Side-chain swaps in a minibinder against ResA

A tryptophan just ahead of the active-site cysteines was the landmark of this binding site on ResA, a thiol-disulfide oxidoreductase from Alphaproteobacteria. The surface around it consisted mostly of loops, and the binder was a helical miniprotein of 72 residues.

Target sequence: MFTRQLLILFFCFFSNLSYSNDNNQLLLNDKSKKYQNIFLLTLNDKKEELKVSKKEITIMNFWATWCPPCIKEIPQLLEIKKKYADNINLVFVTMDLNVDAVIPKFLKKYKFKKMKMYKDSQMQLSEQLGVKILPTTIIFDKNINEVSRVEGLIDWLDTKNIKVIEELVNNI

Starting binder: QQPNAVYIYALRIAQKGPEMTRAELRRDVEELKEVAAKLPQSEEIARLVAQLDPDDKENAMKIAARIVAVYQ

Here is the predicted structure of the unmutated complex.
Amino acid sequence: MFTRQLLILFFCFFSNLSYSNDNNQLLLNDKSKKYQNIFLLTLNDKKEELKVSKKEITIMNFWATWCPPCIKEIPQLLEIKKKYADNINLVFVTMDLNVDAVIPKFLKKYKFKKMKMYKDSQMQLSEQLGVKILPTTIIFDKNINEVSRVEGLIDWLDTKNIKVIEELVNNI
Amino acid sequence: QQPNAVYIYALRIAQKGPEMTRAELRRDVEELKEVAAKLPQSEEIARLVAQLDPDDKENAMKIAARIVAVYQ
């Protein structure tokens, strides 16, 4: 009787350990990756360089208006920006083609506030950074090294993912 | 279904096709077809993907543009 109860508890413990290996978790890179100059294109075709910062990490989210999992992440990322306002440069890069037509309509429909938005309809940035799926989120440290990348949807507000964000912010 | 690699491959073929070598085009078309087969697609996307010819750049760019348009 006692040995059977111990096996049940041990089995449940092993099952939990197996599930901790989640591919949708925010993980830090083993080695940071440096890019040559990273340029962002505004919706008005103005080119802006992503520059070294004294106090900010950059969270760069690649998305499109037709992408339901991308839209699901937006409010979560905006909450993270609100919580860490002075330490996070949150940028959204749309891969929509008809940006001038679709983005104003999207913002009117969803009413997301304070989305800092750039476009990559010509795929220069996505090719430079190796973006192959939507959504993709890339995190850069203050020196513009890529320290993390997420391909696909995750729960950004999950405690384990928030802890990674806090670690990055605290180590600025 | 999530993530969406079909759009990215189609967008690259449509936008960058003139700059692609024949080998690059064949690889991207074949990868697009492979990704599309692994994930549920609408009937329209499936029909358009089936029309992609990895050896015909004009066809690939035209069909890829139509695939992109389905998402918009």
């Amino acid at each position: 009787m006692f040995t059977r109860q111990l096996l049940i508890l041990f089995f449940c413990f092993f099952s939990n350990l197996s599930y901790s290996n989640d591919n949708n978790q925010l993980l830090l890179n083993d080695k940071s990756k440096k890019y040559q100059n990273i340029f962002l294109l505004t919706l008005n075709d103005k080119k802006e360089e992503l520059k070294v910062s004294k106090k900010e990490i950059t969270i760069m989210n690649f998305w499109a208006t037709w992408c339901p999992p991308c839209i699901k992440e937006i409010p979560q990322l905006l909450e993270i920006k609100k919580k860490y306002a002075d330490n996070i440069n949150l940028v959204f890069v749309t891969m929509d083609l008809n940006v001038d037509a679709v983005i104003p309509k999207f913002l009117k429909k969803y009413k997301f506030k304070k989305m800092k938005m750039y476009k990559d309809s010509q795929m220069q940035l996505s090719e430079q950074l190796g973006v192959k799926i939507l959504p993709t989120t890339i995190i850069f440290d203050k020196n513009i090294n890529e320290v993390s990348r997420v391909e696909g949807l995750i729960d950004w507000l999950d405690t384990k993912n928030i802890k990674v964000i806090e670690e990055l912010v605290n180590n600025i | 279904q999530q993530p969406n690699a079909v759009y990215i491959y189609a967008l690259r073929i449509a936008q960058k096709g003139p700059e692609m070598t024949r080998a690059e085009l064949r690889r991207d078309v074949e990868e697009l077809k492979e990704v599309a087969a692994k994930l549920p697609q609408s009937e329209e996307i499936a029909r358009l993907v089936a029309q992609l010819d990895p050896d015909d750049k004009e066809n690939a760019m035209k069909i890829a543009a139509r695939i992109v348009a389905v998402y918009q």

All structures and effects here came from computational prediction, and none was confirmed by experiment.

At the start, the binder's N-terminal loop lay against target Trp66, Ile133 and Leu134. Helix 1 presented Tyr7, Ile8, Leu11, Arg12, Gln15 and Lys16 to a surface that included target Met95, Ser121, Met123 and Glu127. From helix 4, Val68 met target Leu97 and Tyr71 met target Trp66. Each trial was built on, and compared with, the best design so far, called the incumbent.

What L11R did in trial 1 was greatly strengthen predicted binding. Leu11, in helix 1, had simply rested against target Met123. Arginine kept that contact, reached target Leu97 and hydrogen-bonded to the backbone of target Met95, Asp120 and Ser121, while binder Ala5 picked up target Ile133. Arginine probably suited the spot because its long stem could lie along hydrophobic side chains while its guanidinium group donated hydrogen bonds to loop carbonyls. This design became the incumbent.

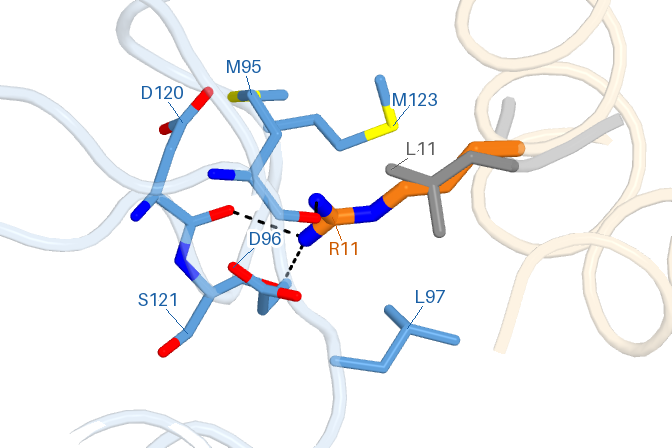
L11R beside target Met95, Asp96, Leu97, Asp120, Ser121 and Met123, with the old side chain gray, the new one orange and target residues blue. The close-ups each come from a single predicted structure, whose polar contacts are dashed; the text follows the consensus of the predictions, so the two can differ.

In trial 2, R12K+Y71F yielded a binder predicted to grip the target more firmly than the incumbent. Lys12 in helix 1 preserved the arginine's contact with target Met123 and its salt bridge to target Glu127, and also packed against that glutamate. Phe71 in helix 4 stayed on target Trp66, so that contact needed no hydroxyl. Binder Pro3 and Ala5 let go of target Ile133. Both swaps were carried forward, though neither could be credited separately.

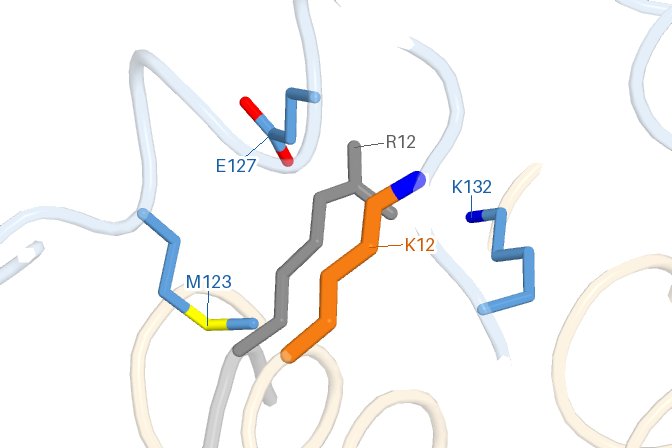
R12K with target Met123, Glu127 and Lys132.

In trial 3, Q1A+Q2F sharply lowered modelled binding. At the binder's N-terminus, Gln1 had packed against target Pro69 and Leu153, whereas alanine only grazed the surface. Phe2 found no stable partner in place of glutamine's light touch on target Pro69. The hydrogen bond from binder Asn4 to target Leu134 ceased to be between backbones, and helix 1 lost packing on target Met95 and Lys132, suggesting that the pair had shifted the binder's seating.

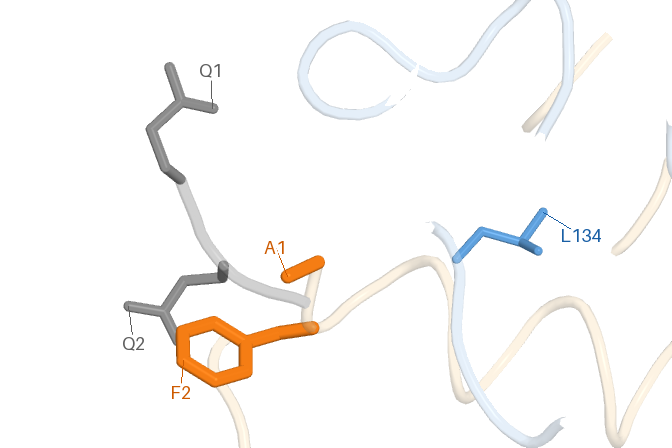
Q1A+Q2F near target Leu134, with the old binder laid onto the new pose.

For Q15V, trial 4, the predicted outcome was a large loss of affinity. Gln15 in helix 1 had hydrogen-bonded to the backbone of target Ser121. Valine, short and nonpolar, could not do that and leaned on target Gln122 instead. The backbone bond from binder Asn4 to target Leu134 also went, as did binder Tyr9's contact with target Lys132.

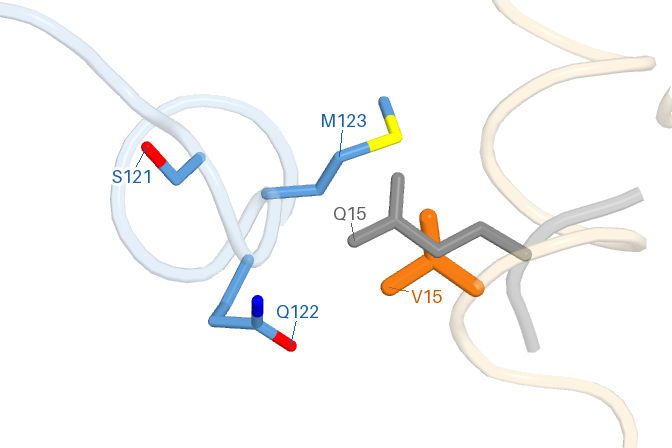
Q15V with target Ser121, Gln122 and Met123.

The effect of Q15W in trial 5 was to weaken computed binding severely. The variant could not be placed reliably on the target, so there were no new contacts to read. A bulky, rigid indole may have been unable to fit where glutamine had reached target Ser121.

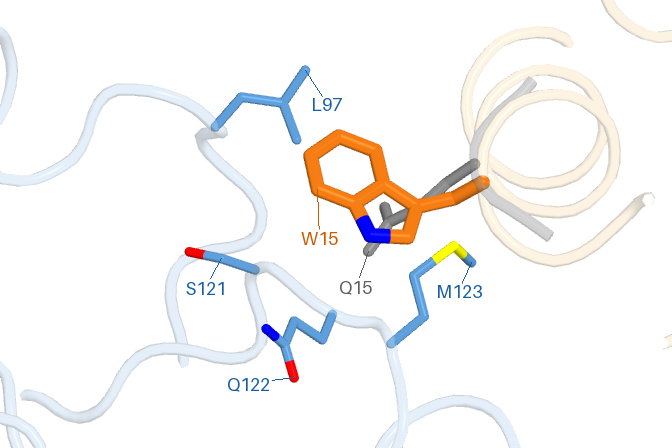
Q15W with target Leu97, Ser121, Gln122 and Met123.

Trial 6, R11N+Q72A, gave a binder expected to hold on far less firmly than the incumbent. Its position on the target was uncertain. The binder's terminal Gln72 had only brushed target Trp66 and Leu97, whereas Arg11 had been bonded into the target's loops. Asparagine's short reach was therefore the likelier cause, although the swaps were not separated.

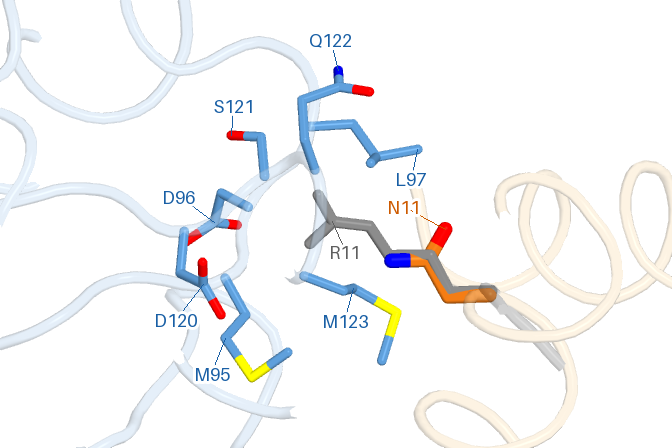
R11N with target Met95, Asp96, Leu97 and Asp120 through Met123.

In trial 7, R11M lowered predicted binding steeply. Methionine lay against target Met95, Leu97, Ser121 and Met123 but made none of arginine's hydrogen bonds. Binder Tyr7 and Tyr9 also lost packing, while Lys16 gained some on target Met123. Since methionine occupied much the same place, the result suggested that arginine's value lay largely in its polar head.

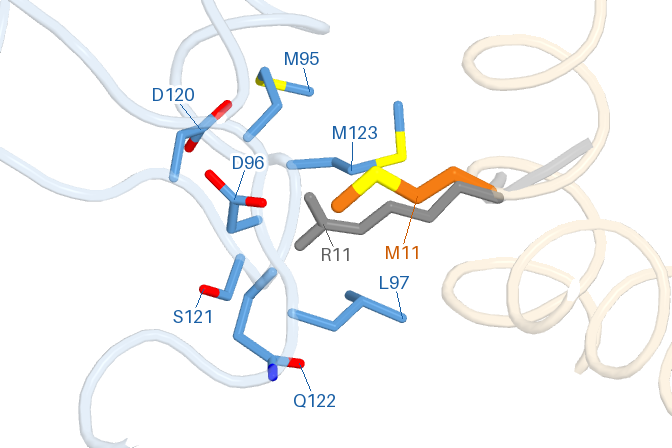
R11M with target Met95, Asp96, Leu97 and Asp120 through Met123.

For E31I in trial 8, the prediction was a large drop in affinity. Neither residue at this helix 2 position had a lasting contact with the target. Elsewhere, binder Lys12 lost its salt bridge to target Glu127, and binder Pro3 regained target Ile133. An indirect effect on the helical bundle was possible, but the contacts did not explain so large a loss.

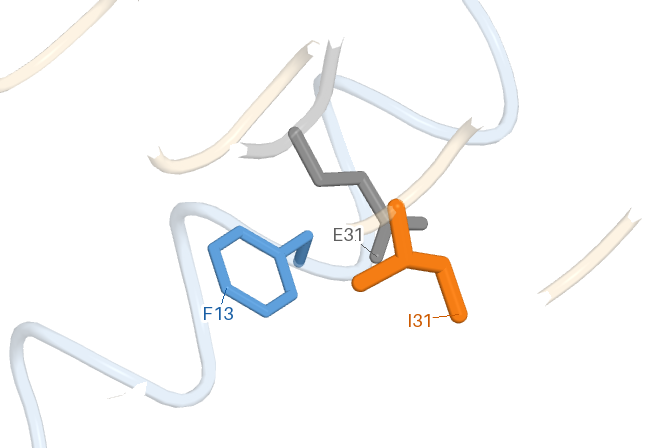
E31I, with target Phe13 drawn.

What Y7V+Q72W did in trial 9 was weaken modelled binding greatly. No dependable bound arrangement emerged. Tyr7 in helix 1 had spanned target Trp66 and Met95 and hydrogen-bonded to the latter's backbone, and valine offered neither a ring nor a hydroxyl. That seemed a plausible cause, but the large tryptophan replacing the binder's lightly engaged Gln72 may have contributed.

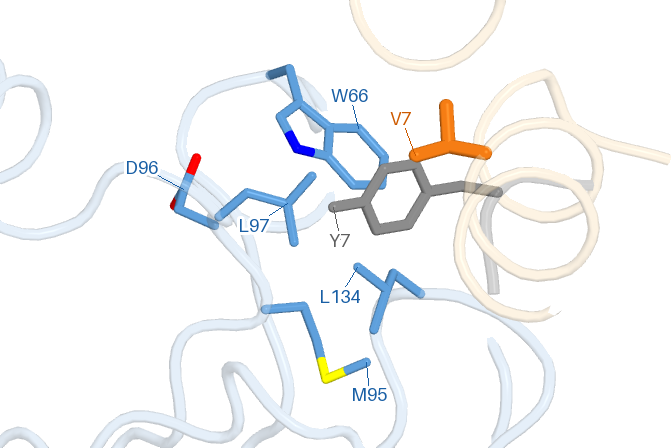
Y7V with target Trp66, Met95, Asp96, Leu97 and Leu134.

Trial 10, N4Q, produced a binder with a looser predicted grip than the incumbent's. Like asparagine, glutamine in this loop position sat against target Trp66 and kept the backbone hydrogen bond with target Leu134. Binder Tyr7, however, no longer packed against target Met95. The extra methylene may have nudged the start of helix 1 out of place.

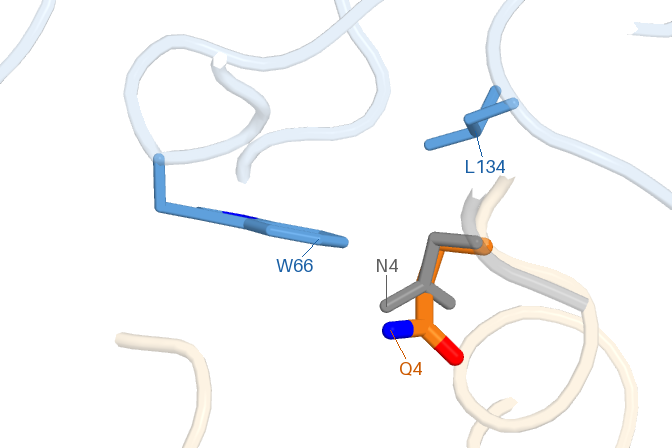
N4Q with target Trp66 and Leu134.

In trial 11, K38M+V68M reduced computed binding by a wide margin. Binder position 38, in helix 2, had no settled target contact before or after. Met68 in helix 4 packed against target Leu97, which valine by then only skimmed. Meanwhile binder Tyr7 lost its packing on target Met95, and target Glu127 lost its salt bridge with binder Lys12 and its packing with Lys16. The pair may have gained contact at helix 4 at the expense of helix 1.

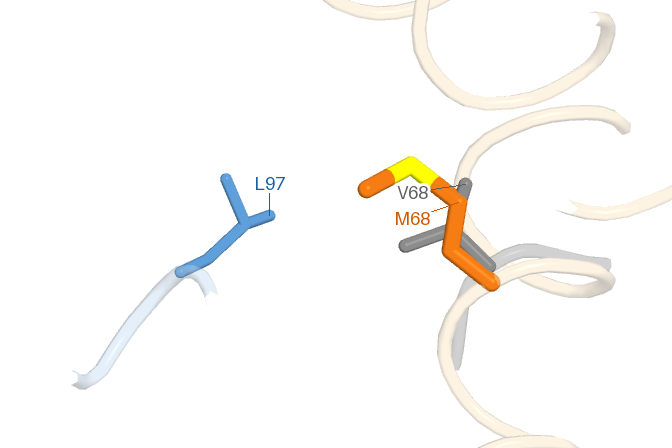
V68M with target Leu97.

For P3I, trial 12, the expected result was much lower affinity. Pro3 in the binder's loop had lightly touched target Ile133, Leu134 and Gly152. Isoleucine settled more fully on Ile133, while binder Tyr9 came off target Lys132. Proline restricts the backbone, and that stiffness may have been worth more than the added hydrophobic contact.

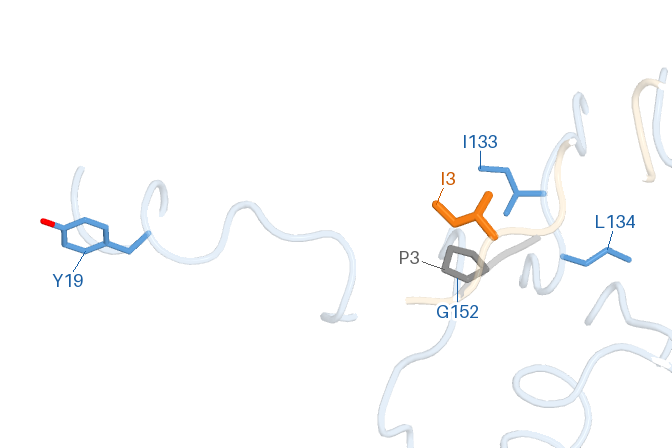
P3I with target Tyr19, Ile133, Leu134 and Gly152.

The effect of Q1M+F71W in trial 13 was to weaken predicted binding sharply. The binder's first residue moved from target Pro69 and Leu153 to target Ile133, while Trp71 stayed on target Trp66 as phenylalanine had. As in trial 3, binder Asn4 changed how it bonded to target Leu134, and binder Tyr7 and Tyr9 lost packing. The shared pattern hinted that Gln1 helped seat the loop, but it was never swapped alone.

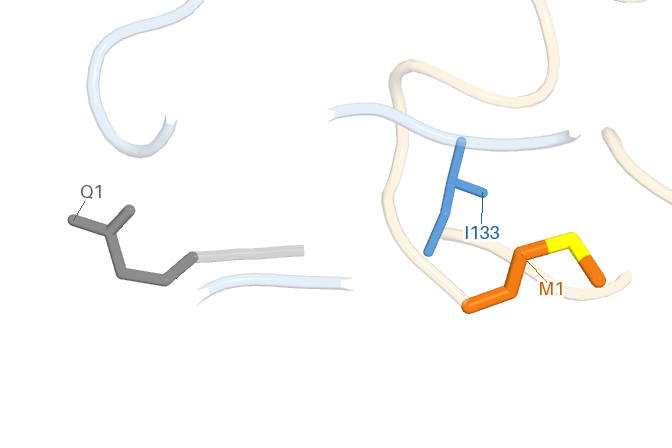
Q1M near target Ile133, with the old binder laid onto the new pose.

Trial 14, R11K+K38H, yielded a binder modelled to grip far less firmly than the incumbent. No trustworthy complex was obtained. Binder Lys38 had been outside the interface, so suspicion fell on position 11, where lysine kept the charge but lacked arginine's broad, flat array of hydrogen-bond donors. A contribution from His38 could not be excluded.

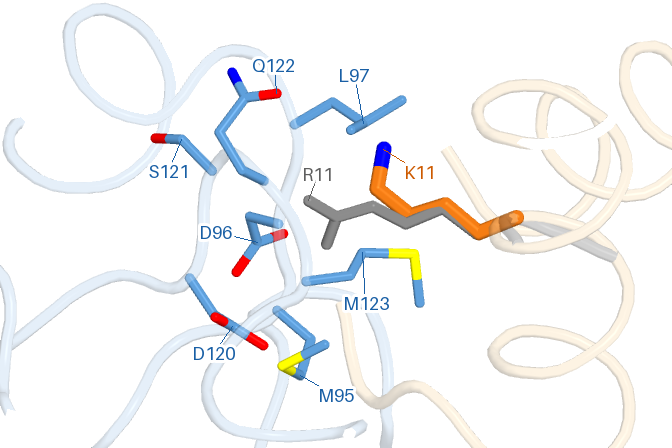
R11K laid onto the earlier design's pose, with target Met95, Asp96, Leu97 and Asp120 through Met123.

In trial 15, I8L raised predicted binding. In the incumbent, Ile8 of helix 1 had touched target Lys132 and Leu134. Leucine kept those and added target Met95, Met123 and Val131. Moving the branch one carbon farther from the backbone apparently filled this hydrophobic patch better, and the gain came even though binder Lys16 lost its packing and salt bridge with target Glu127. This design became the incumbent.

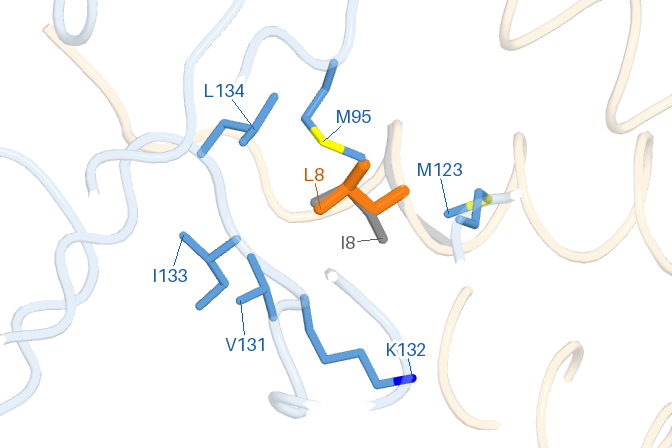
I8L with target Met95, Met123, Val131, Lys132, Ile133 and Leu134.

For Q15V in trial 16, now alongside Leu8, the predicted outcome was a loss of affinity. The hydrogen bond to target Ser121 disappeared again, and valine scarcely reached target Gln122, although binder Lys16 gained contact with target Met123. The penalty was smaller than in trial 4, but both pointed to a need for glutamine's polar tip.

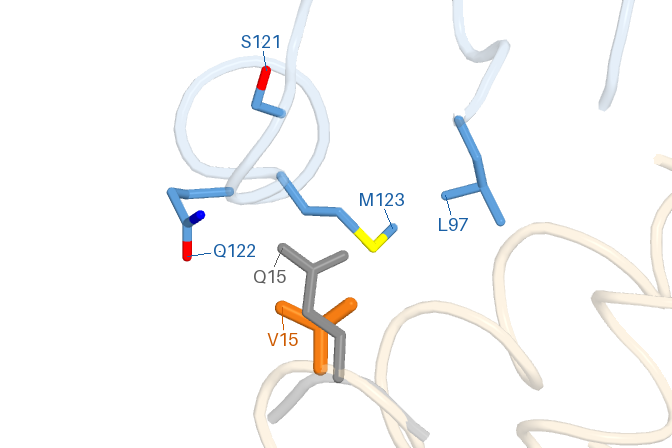
Q15V with target Leu97, Ser121, Gln122 and Met123.

What Q2P did in trial 17 was leave computed binding about where it was. Proline, like glutamine, made only glancing contact with target Pro69, and binder Pro3 gained packing on target Ile133. The loop seemed to tolerate proline without benefiting from it, and the swap was not kept.

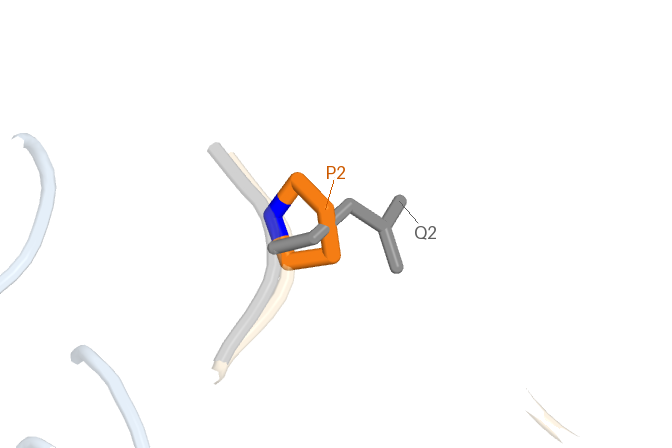
Q2P, with no target residue close enough to be drawn.

The best design overall was that of trial 15, carrying I8L+L11R+R12K+Y71F. It was predicted to bind far better than the starting design, with a confidently modelled interface.

Final binder: QQPNAVYLYARKIAQKGPEMTRAELRRDVEELKEVAAKLPQSEEIARLVAQLDPDDKENAMKIAARIVAVFQ

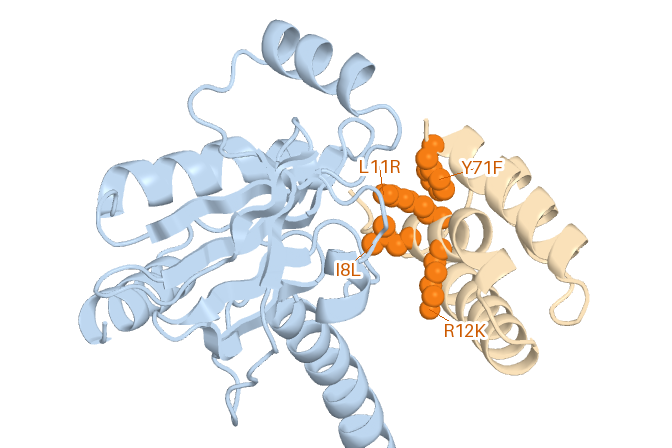
The whole final complex, with the target pale blue, the binder pale orange and side chains that differ from the start as orange spheres.

The predictions favored a binder whose helix 1 combined hydrophobic packing with hydrogen bonds to the target's exposed loop backbone. The clearest preferences were arginine at position 11, bonding to target Met95, Asp120 and Ser121, glutamine at 15 for target Ser121, and leucine at 8 among target Met95, Met123, Val131 and Leu134. In the binder's loop, they favored Pro3 and the compact Asn4 beside target Trp66. Support came only from paired swaps for binder Gln1 near target Pro69, Tyr7 and Phe71 on target Trp66, and Lys12 against target Glu127.

They disfavored trading the hydrogen-bonding side chains at binder positions 11 and 15 for hydrophobic ones, even when the replacement made contact. Extra packing at the edges was no assurance of better predicted binding, and even a hydrophobic swap away from the interface, at binder Glu31, proved costly.